Biochemist: Which surface of the target does this minibinder cover?

Structural biologist: A patch of helices and loops with acidic, nonpolar and aromatic side chains, on the MpsC domain-containing protein of a Na+-translocating membrane potential-generating system from a Tissierellia bacterium. The binder meets it mainly with helices 1 and 4. All structures and outcomes here are model predictions, plausible but unverified by measurement.

Biochemist: The target sequence is: MKRREREKYKARKIIDELTGYLLRNNIKKLSIYLEIEEDRINISLWGQLTCTIPDLEDVIKLMNAKRVPEMEEYYEHLLGSGINANDMNLLGAMVDEASYELKEDRLEVRVTRFI

The 94-residue starting binder is: SSPRFQAVKAEVQRQMREEVDAVVAHMPPKYDERLEEFKKEMEEQIENNDYSELEEVVEKAADPNSEAVRQEKERTRLRLGVVRQKMLYKVVSQ

The two are predicted to dock like this:
């Protein structure tokens, strides 16, 4: 698989995990922005909260931890084996930087993966 | 602390230990010596972690399987997951 196609696959997996996380926390009117640049993938998700998300800070901290490429391959292997990959550890293995903004009930999450 | 809380804490600790073991089993053999230290450090972190927030939620809940308990167990695992990721980065970056 060519490097560019692998990075597109990873962008889709990141979106899938973040979308799943936000939907489990009952976000409404979810919008997604994906930008794949030469040296990075930028993803933004935003919507309206119906309640607070108590573990959001911890998920952001996990995504800001330095990536270990060997773990990225491990979690991708689990996805191929049919094992449930709803674990936030996949986000920590695939994402380099993350931040969020919350204004009243509107949440925006921004993540960056460097290529 | 109550037997109910101790049971919930023990299950979180068991899950974290299983995750550490899976990481070690997956990592390339060239890291084996550093991974032994990683396991020891992670065991200390799992054992000595501050479980007071989990305890509070468990003691207030009518049922250890409530959504509030489930959420706090997940937050506890997320915090330990950040520690695991940082320590694992030290393994590969030396």

Each mutant is built on, and compared with, the best design so far, the incumbent. Is the prediction a gain, a loss or no change from E19D with A22G?

Structural biologist: A gain. In helix 1, E19 only grazes target N89, whereas the shorter D19 hydrogen-bonds to target Y75. Position 22 brushes target Y74 as either alanine or glycine. The new bond may help, but the substitutions arrive together, so neither can claim the credit. Both enter the incumbent.

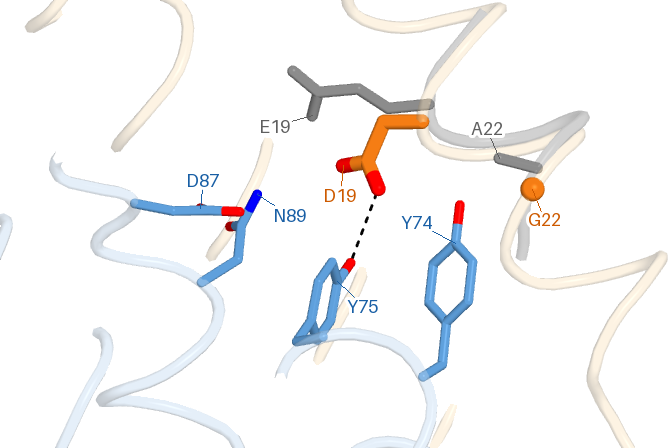
E19D and A22G, with old side chains in gray, new in orange, and target Y74, Y75, D87 and N89 in blue. In every panel, a dashed line is a polar contact in that particular model; the discussion ignores those that don't recur across predictions.

Biochemist: Is V82R bad news for binding?

Structural biologist: Yes, predicted binding suffers badly. V82, in helix 4, rests against target K61 and L62, and with arginine the model cannot place the binder reliably. A long, positive side chain probably fits poorly beside a leucine and a lysine.

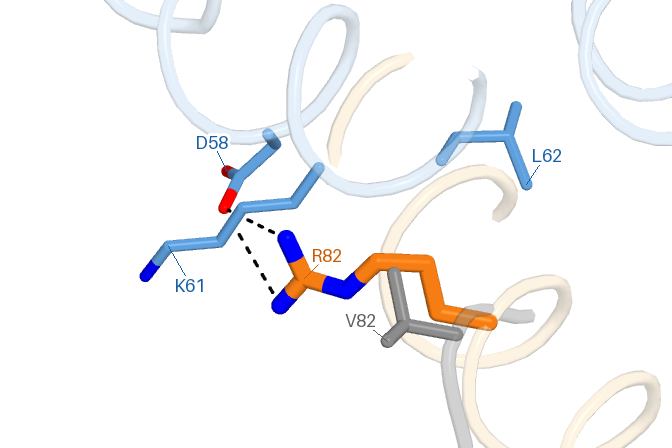
V82R with target D58, K61 and L62.

Biochemist: How would you characterise the impact of Q71L on the bound state?

Structural biologist: The modelled complex is strongly destabilised. Q71, in helix 4, skims target P54, but the leucine settles against target R24 instead. Binder D19 loses its bond to target Y75, binder M27 leaves target M71, and binder R75 loses its salt bridge to target D58. The new contact seems to come with a shifted, poorer pose.

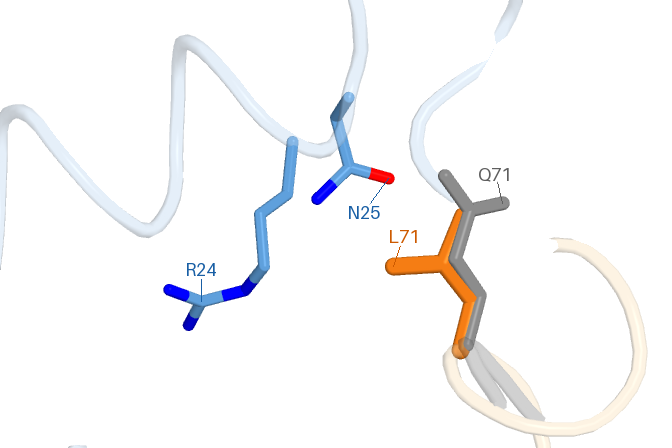
Q71L with target R24 and N25, the old binder laid onto the new pose.

Biochemist: Choose one label for Q71L with L88I: beneficial, detrimental or neutral.

Structural biologist: Detrimental, and heavily so in the prediction. I88, in helix 4, keeps the leucine's contacts with target V68 and M71. L71 lies just within reach of target R24, which now pairs with binder E74 but also sits near the like charge of binder R70. Binder R75 again loses target D58. Q71L alone is enough for a large loss, so L88I need not be responsible.

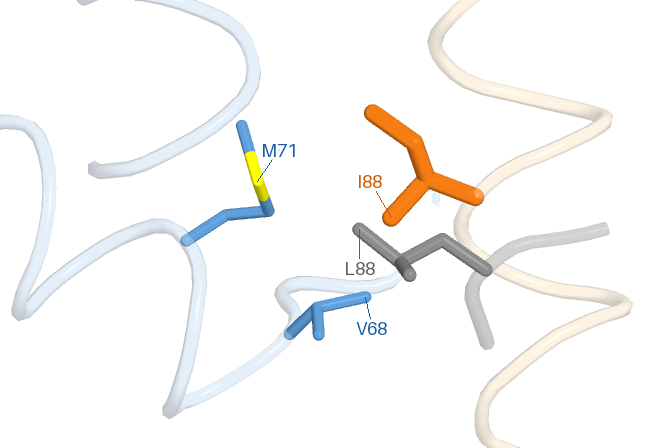
L88I with target V68 and M71.

Biochemist: Is L88I alone expected to increase affinity?

Structural biologist: No, little change is expected. Isoleucine keeps target M71 but loses V68. Binder M27 also lets go of target M71, while binder V23 and H26 pick up target Y74 and E73, respectively. These changes may roughly cancel, and the incumbent keeps L88.

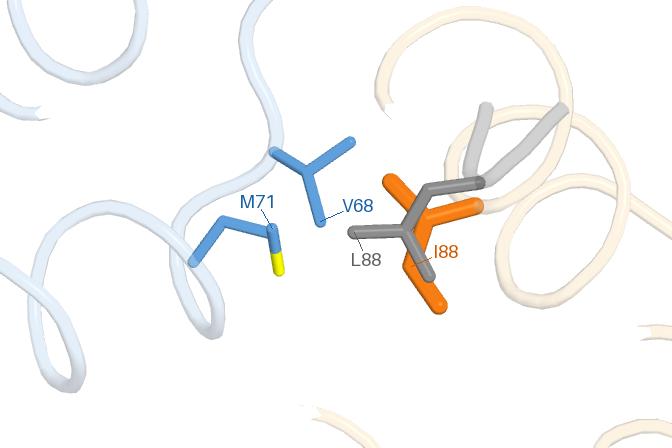
L88I with target V68 and M71.

Biochemist: Gain, loss or no change from E74R?

Structural biologist: A predicted gain. E74, in helix 4, holds a negative charge near target D55, with hardly any contact. Arginine forms a salt bridge with that aspartate and lies against target N86, so a likely repulsion becomes an attraction. Binder Q71 also settles onto target P54, and binder R77 pairs with target D87. R74 joins the incumbent.

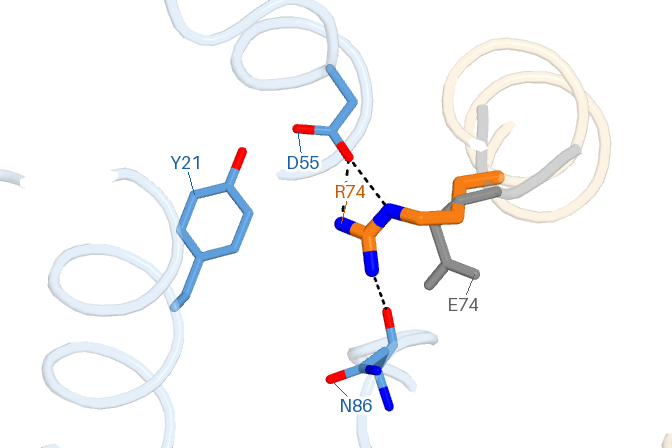
E74R with target Y21, D55 and N86.

Biochemist: With R74 in place, is L88I bad news?

Structural biologist: No, it's neutral news for predicted binding. Again isoleucine holds target M71 and gives up V68, with similar adjustments around helix 1. The site seems to tolerate a nonpolar side chain of the same size, without benefit. L88 stays.

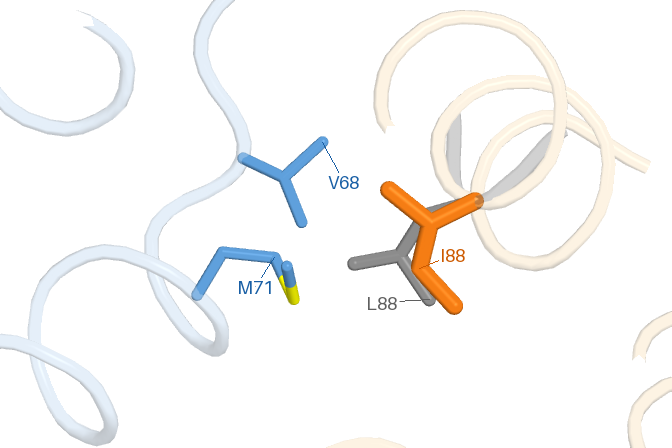
L88I in the R74 background, with target V68 and M71.

Biochemist: What do V23Q and Y31R together do to the bound state?

Structural biologist: They destabilise it in the model. In helix 1, Q23 keeps the valine's contact with target M71, adds Y74 and hydrogen-bonds to Y75, but binder D19 and R84 lose their own bonds to that tyrosine. In helix 2, Y31 hydrogen-bonds to target E70, whereas R31 finds no lasting partner despite its complementary charge. Either substitution could be responsible.

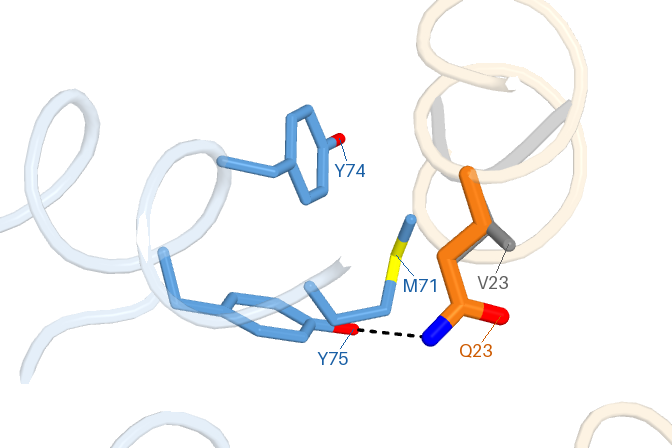
V23Q with target M71, Y74 and Y75.

Biochemist: Which label fits L88Y?

Structural biologist: Detrimental, by a wide predicted margin. Tyrosine touches target V68 and M71 just as leucine does. Binder M27 loses target M71, but that also happens with the neutral L88I, so the contacts don't explain the drop. The larger ring or its hydroxyl may suit this nonpolar spot poorly.

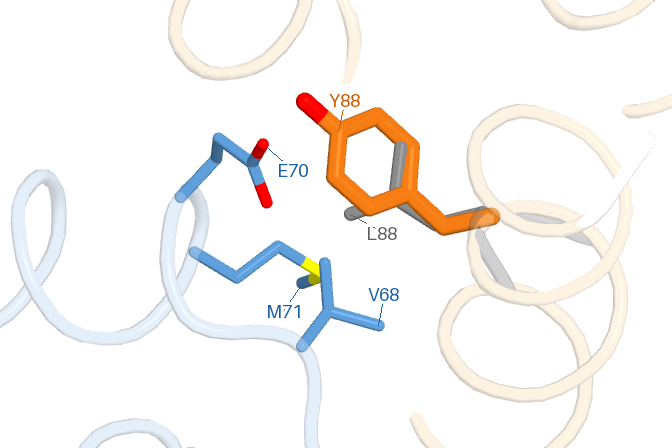
L88Y with target V68, E70 and M71.

Biochemist: Is L78D expected to raise affinity?

Structural biologist: No, a large decrease is expected. L78, in helix 4, nestles among target D55, D58, V59 and M88, and the mutant has no dependable bound arrangement. Aspartate would remove nonpolar packing and put a negative charge beside two others, probably a double penalty.

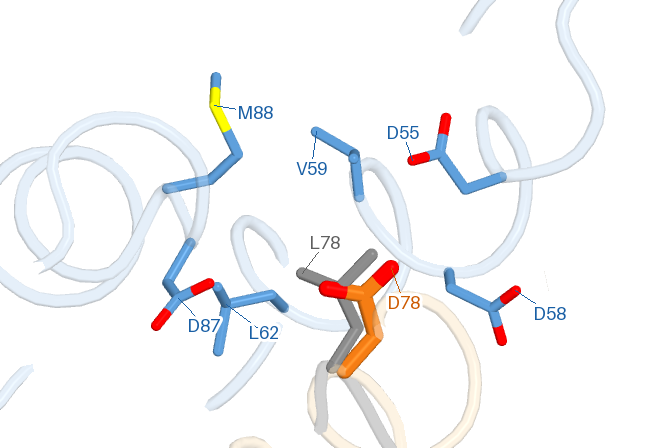
L78D laid onto the incumbent's pose, with target D55, D58, V59, L62, D87 and M88.

Biochemist: Gain, loss or no change from V82H with L88V?

Structural biologist: A large predicted loss. H82 still meets target K61 and L62, and V88 still meets target V68 and M71, so the contacts offer little explanation. Histidine may be too bulky or polar, which would fit the V82R result, or valine too small. This mutant cannot separate the two.

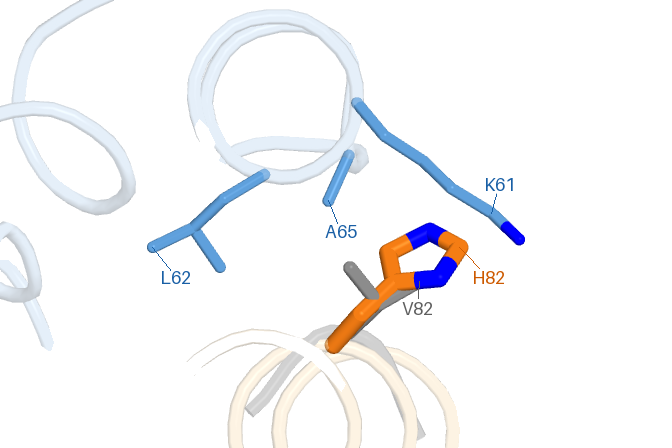
V82H with target K61, L62 and A65.

Biochemist: Does Q85I spell trouble for binding?

Structural biologist: Yes, serious trouble in the prediction. Q85, in helix 4, lies against target A65, and in the starting design it also hydrogen-bonds to the backbone of target K66. With isoleucine, the binder's placement becomes uncertain. A branched side chain without an amide may be unable to fit alongside that loop.

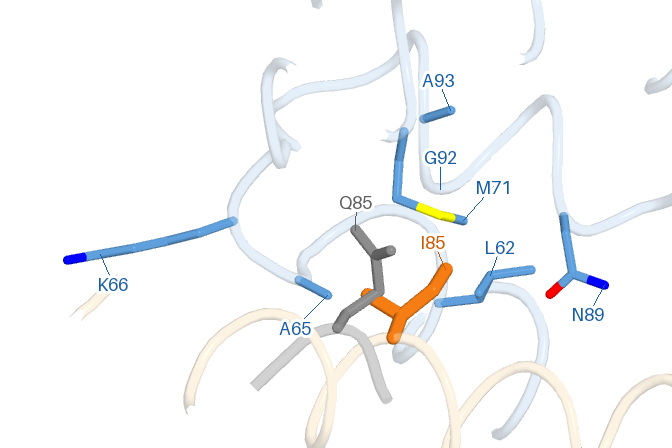
Q85I with surrounding target residues, including A65, K66 and N89.

Biochemist: How does the bound state respond to G22V?

Structural biologist: It is predicted to be greatly destabilised. Valine presses on target Y74, which glycine only brushes, but binder D19 and R84 both lose their hydrogen bonds to target Y75. New bonds from helix 4 to the target backbone apparently don't compensate. The extra bulk may prop helix 1 away from its preferred position.

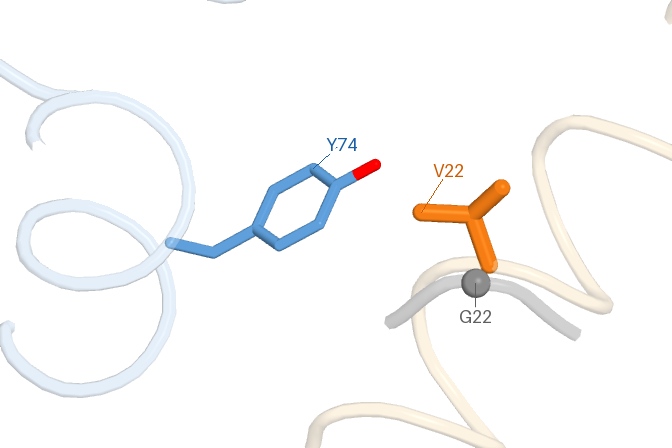
G22V with target Y74.

Biochemist: Beneficial, detrimental or neutral for R79H?

Structural biologist: Detrimental, the model says. R79, in helix 4, forms a salt bridge with target D58, while histidine makes no persistent contact. Being shorter and mostly uncharged, it is probably a poor partner for the aspartate. Binder R77 also loses its pairing with target D87.

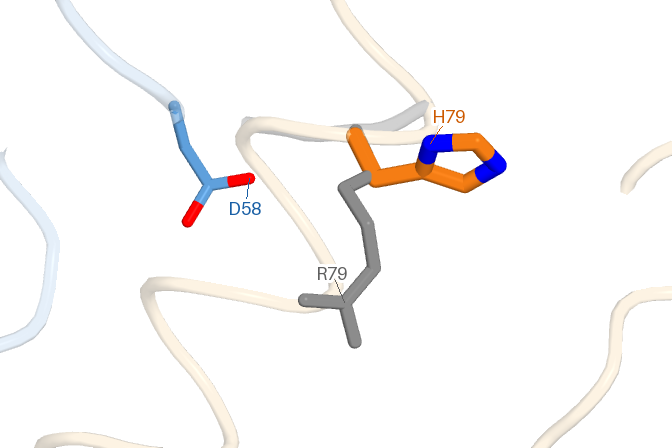
R79H with target D58.

Biochemist: Should R74E with R79A increase affinity?

Structural biologist: No, a steep decrease is expected. E74 gives up the salt bridge to target D55, and A79 the one to target D58. Binder Q71 also slips off target P54. Since R74E undoes an earlier gain, and replacing R79 with histidine hurts on its own, both substitutions probably contribute.

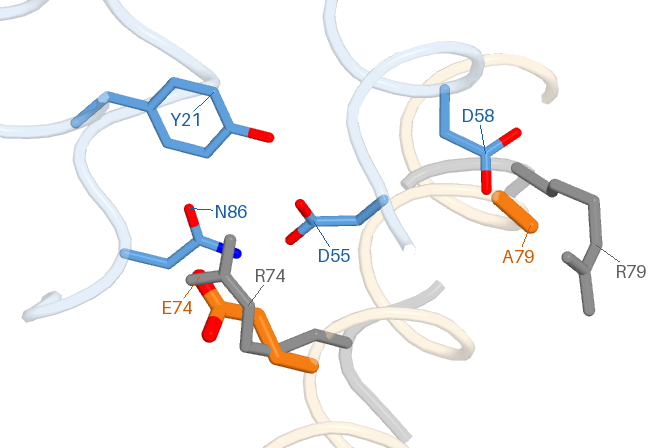
R74E and R79A with target Y21, D55, D58 and N86.

Biochemist: Gain, loss or no change from Q71L on the present incumbent?

Structural biologist: A predicted gain. Glutamine now rests on target P54, and leucine extends that contact to D55. The only difference from the earlier Q71L mutant is R74. Its salt bridge plausibly holds this end of helix 4 in place, so the leucine meets the nonpolar proline ring instead of straying toward target R24. L71 is carried forward.

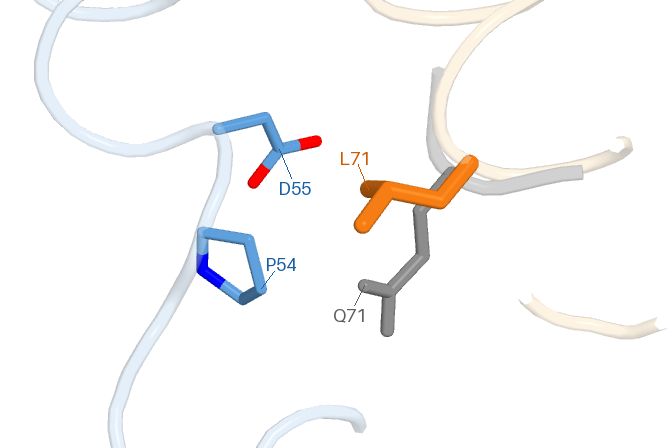
Q71L with target P54 and D55.

Biochemist: Is R77I bad news?

Structural biologist: No, predicted binding is about the same. In this incumbent R77, on helix 4, has no stable partner, so its earlier salt bridge to target D87 looks dispensable. Isoleucine touches target N86, but that polar neighbour probably offers it little. R77 stays.

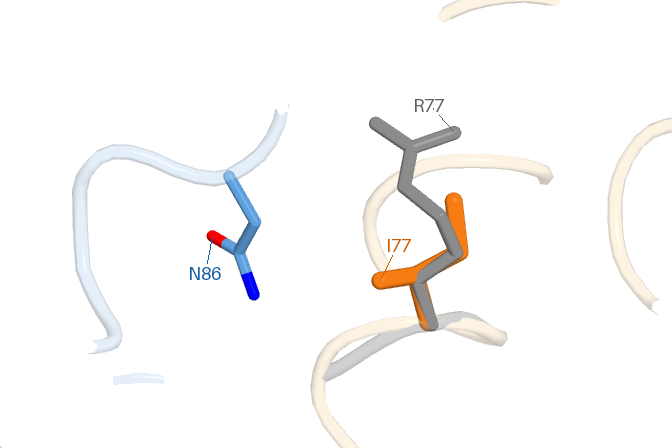
R77I with target N86.

Biochemist: What is the impact of Q15E on the bound state?

Structural biologist: It is essentially unaltered in the model. Neither side chain at this helix 1 position keeps contact with the target, so the added charge presumably has little to act on. The incumbent retains Q15.

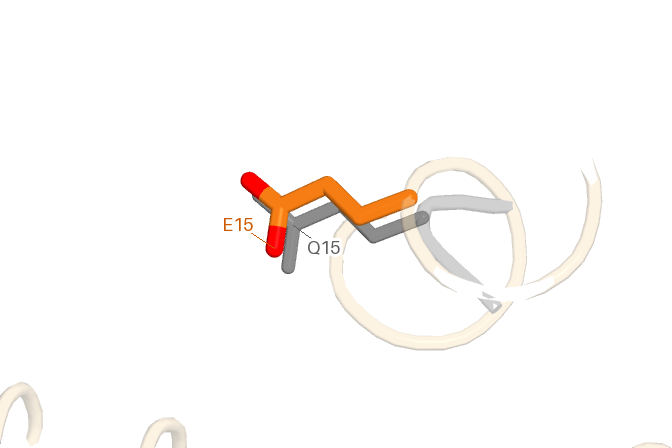
Q15E, with no target residue close enough to be drawn.

Biochemist: Which label would you give L71D with L88I?

Structural biologist: Detrimental, with a large predicted loss. D71 gives up the leucine's packing on target P54 and D55. I88 keeps target M71 but not V68, and binder Y31 loses its bond to target E70. L88I alone is neutral in earlier backgrounds, so suspicion falls on the aspartate, which target D55 would probably repel.

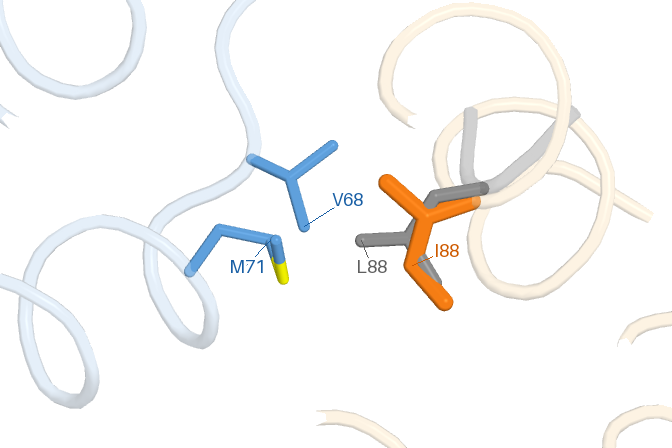
L88I with target V68 and M71.

Biochemist: Which design is best overall?

Structural biologist: The one carrying E19D, A22G, Q71L and E74R. It is predicted to bind far better than the start, with a confidently modelled interface.

Its sequence is: SSPRFQAVKAEVQRQMREDVDGVVAHMPPKYDERLEEFKKEMEEQIENNDYSELEEVVEKAADPNSEAVRLEKRRTRLRLGVVRQKMLYKVVSQ

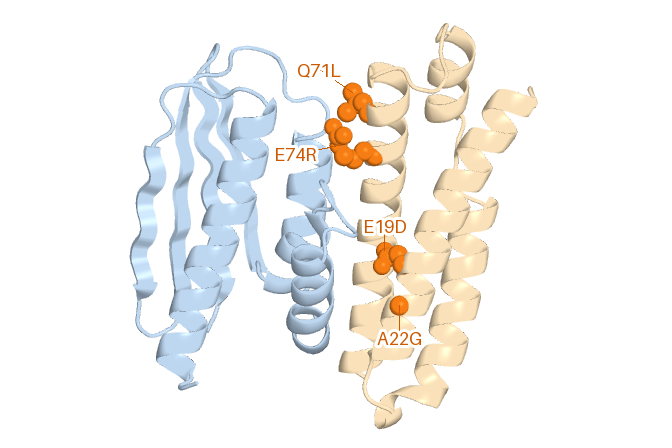
The final complex, with the target pale blue, the binder pale orange, and side chains that differ from the start as orange spheres.

Biochemist: So what does this target want from a binder?

Structural biologist: The predictions favor a helix 4 that brings positive charge to the acidic patch, with R74 facing target D55, and R75 and R79 facing target D58. Between and beyond them, they favor aliphatic side chains: L78 against target V59 and M88, a compact V82 against K61 and L62, and leucine or isoleucine at 88 against M71. Leucine at 71 helps on target P54, but only with R74 present. Glutamine is preferred to isoleucine at 85.

In helix 1, they favor D19 bonding to target Y75, together with a tiny residue at 22. Binder V23, H26, M27, P28 and Y31 cover the target's stretch from E70 to Y74, and binder Y89 and V92 cover target V68, though none of these is varied alone. Binder positions 15 and 77 look more forgiving.

The things to avoid are acidic side chains near target D55 and D58, giving up the arginines at 74 and 79, and extra bulk at 22, 82 or 88, where keeping or adding a contact does not guarantee better predicted binding.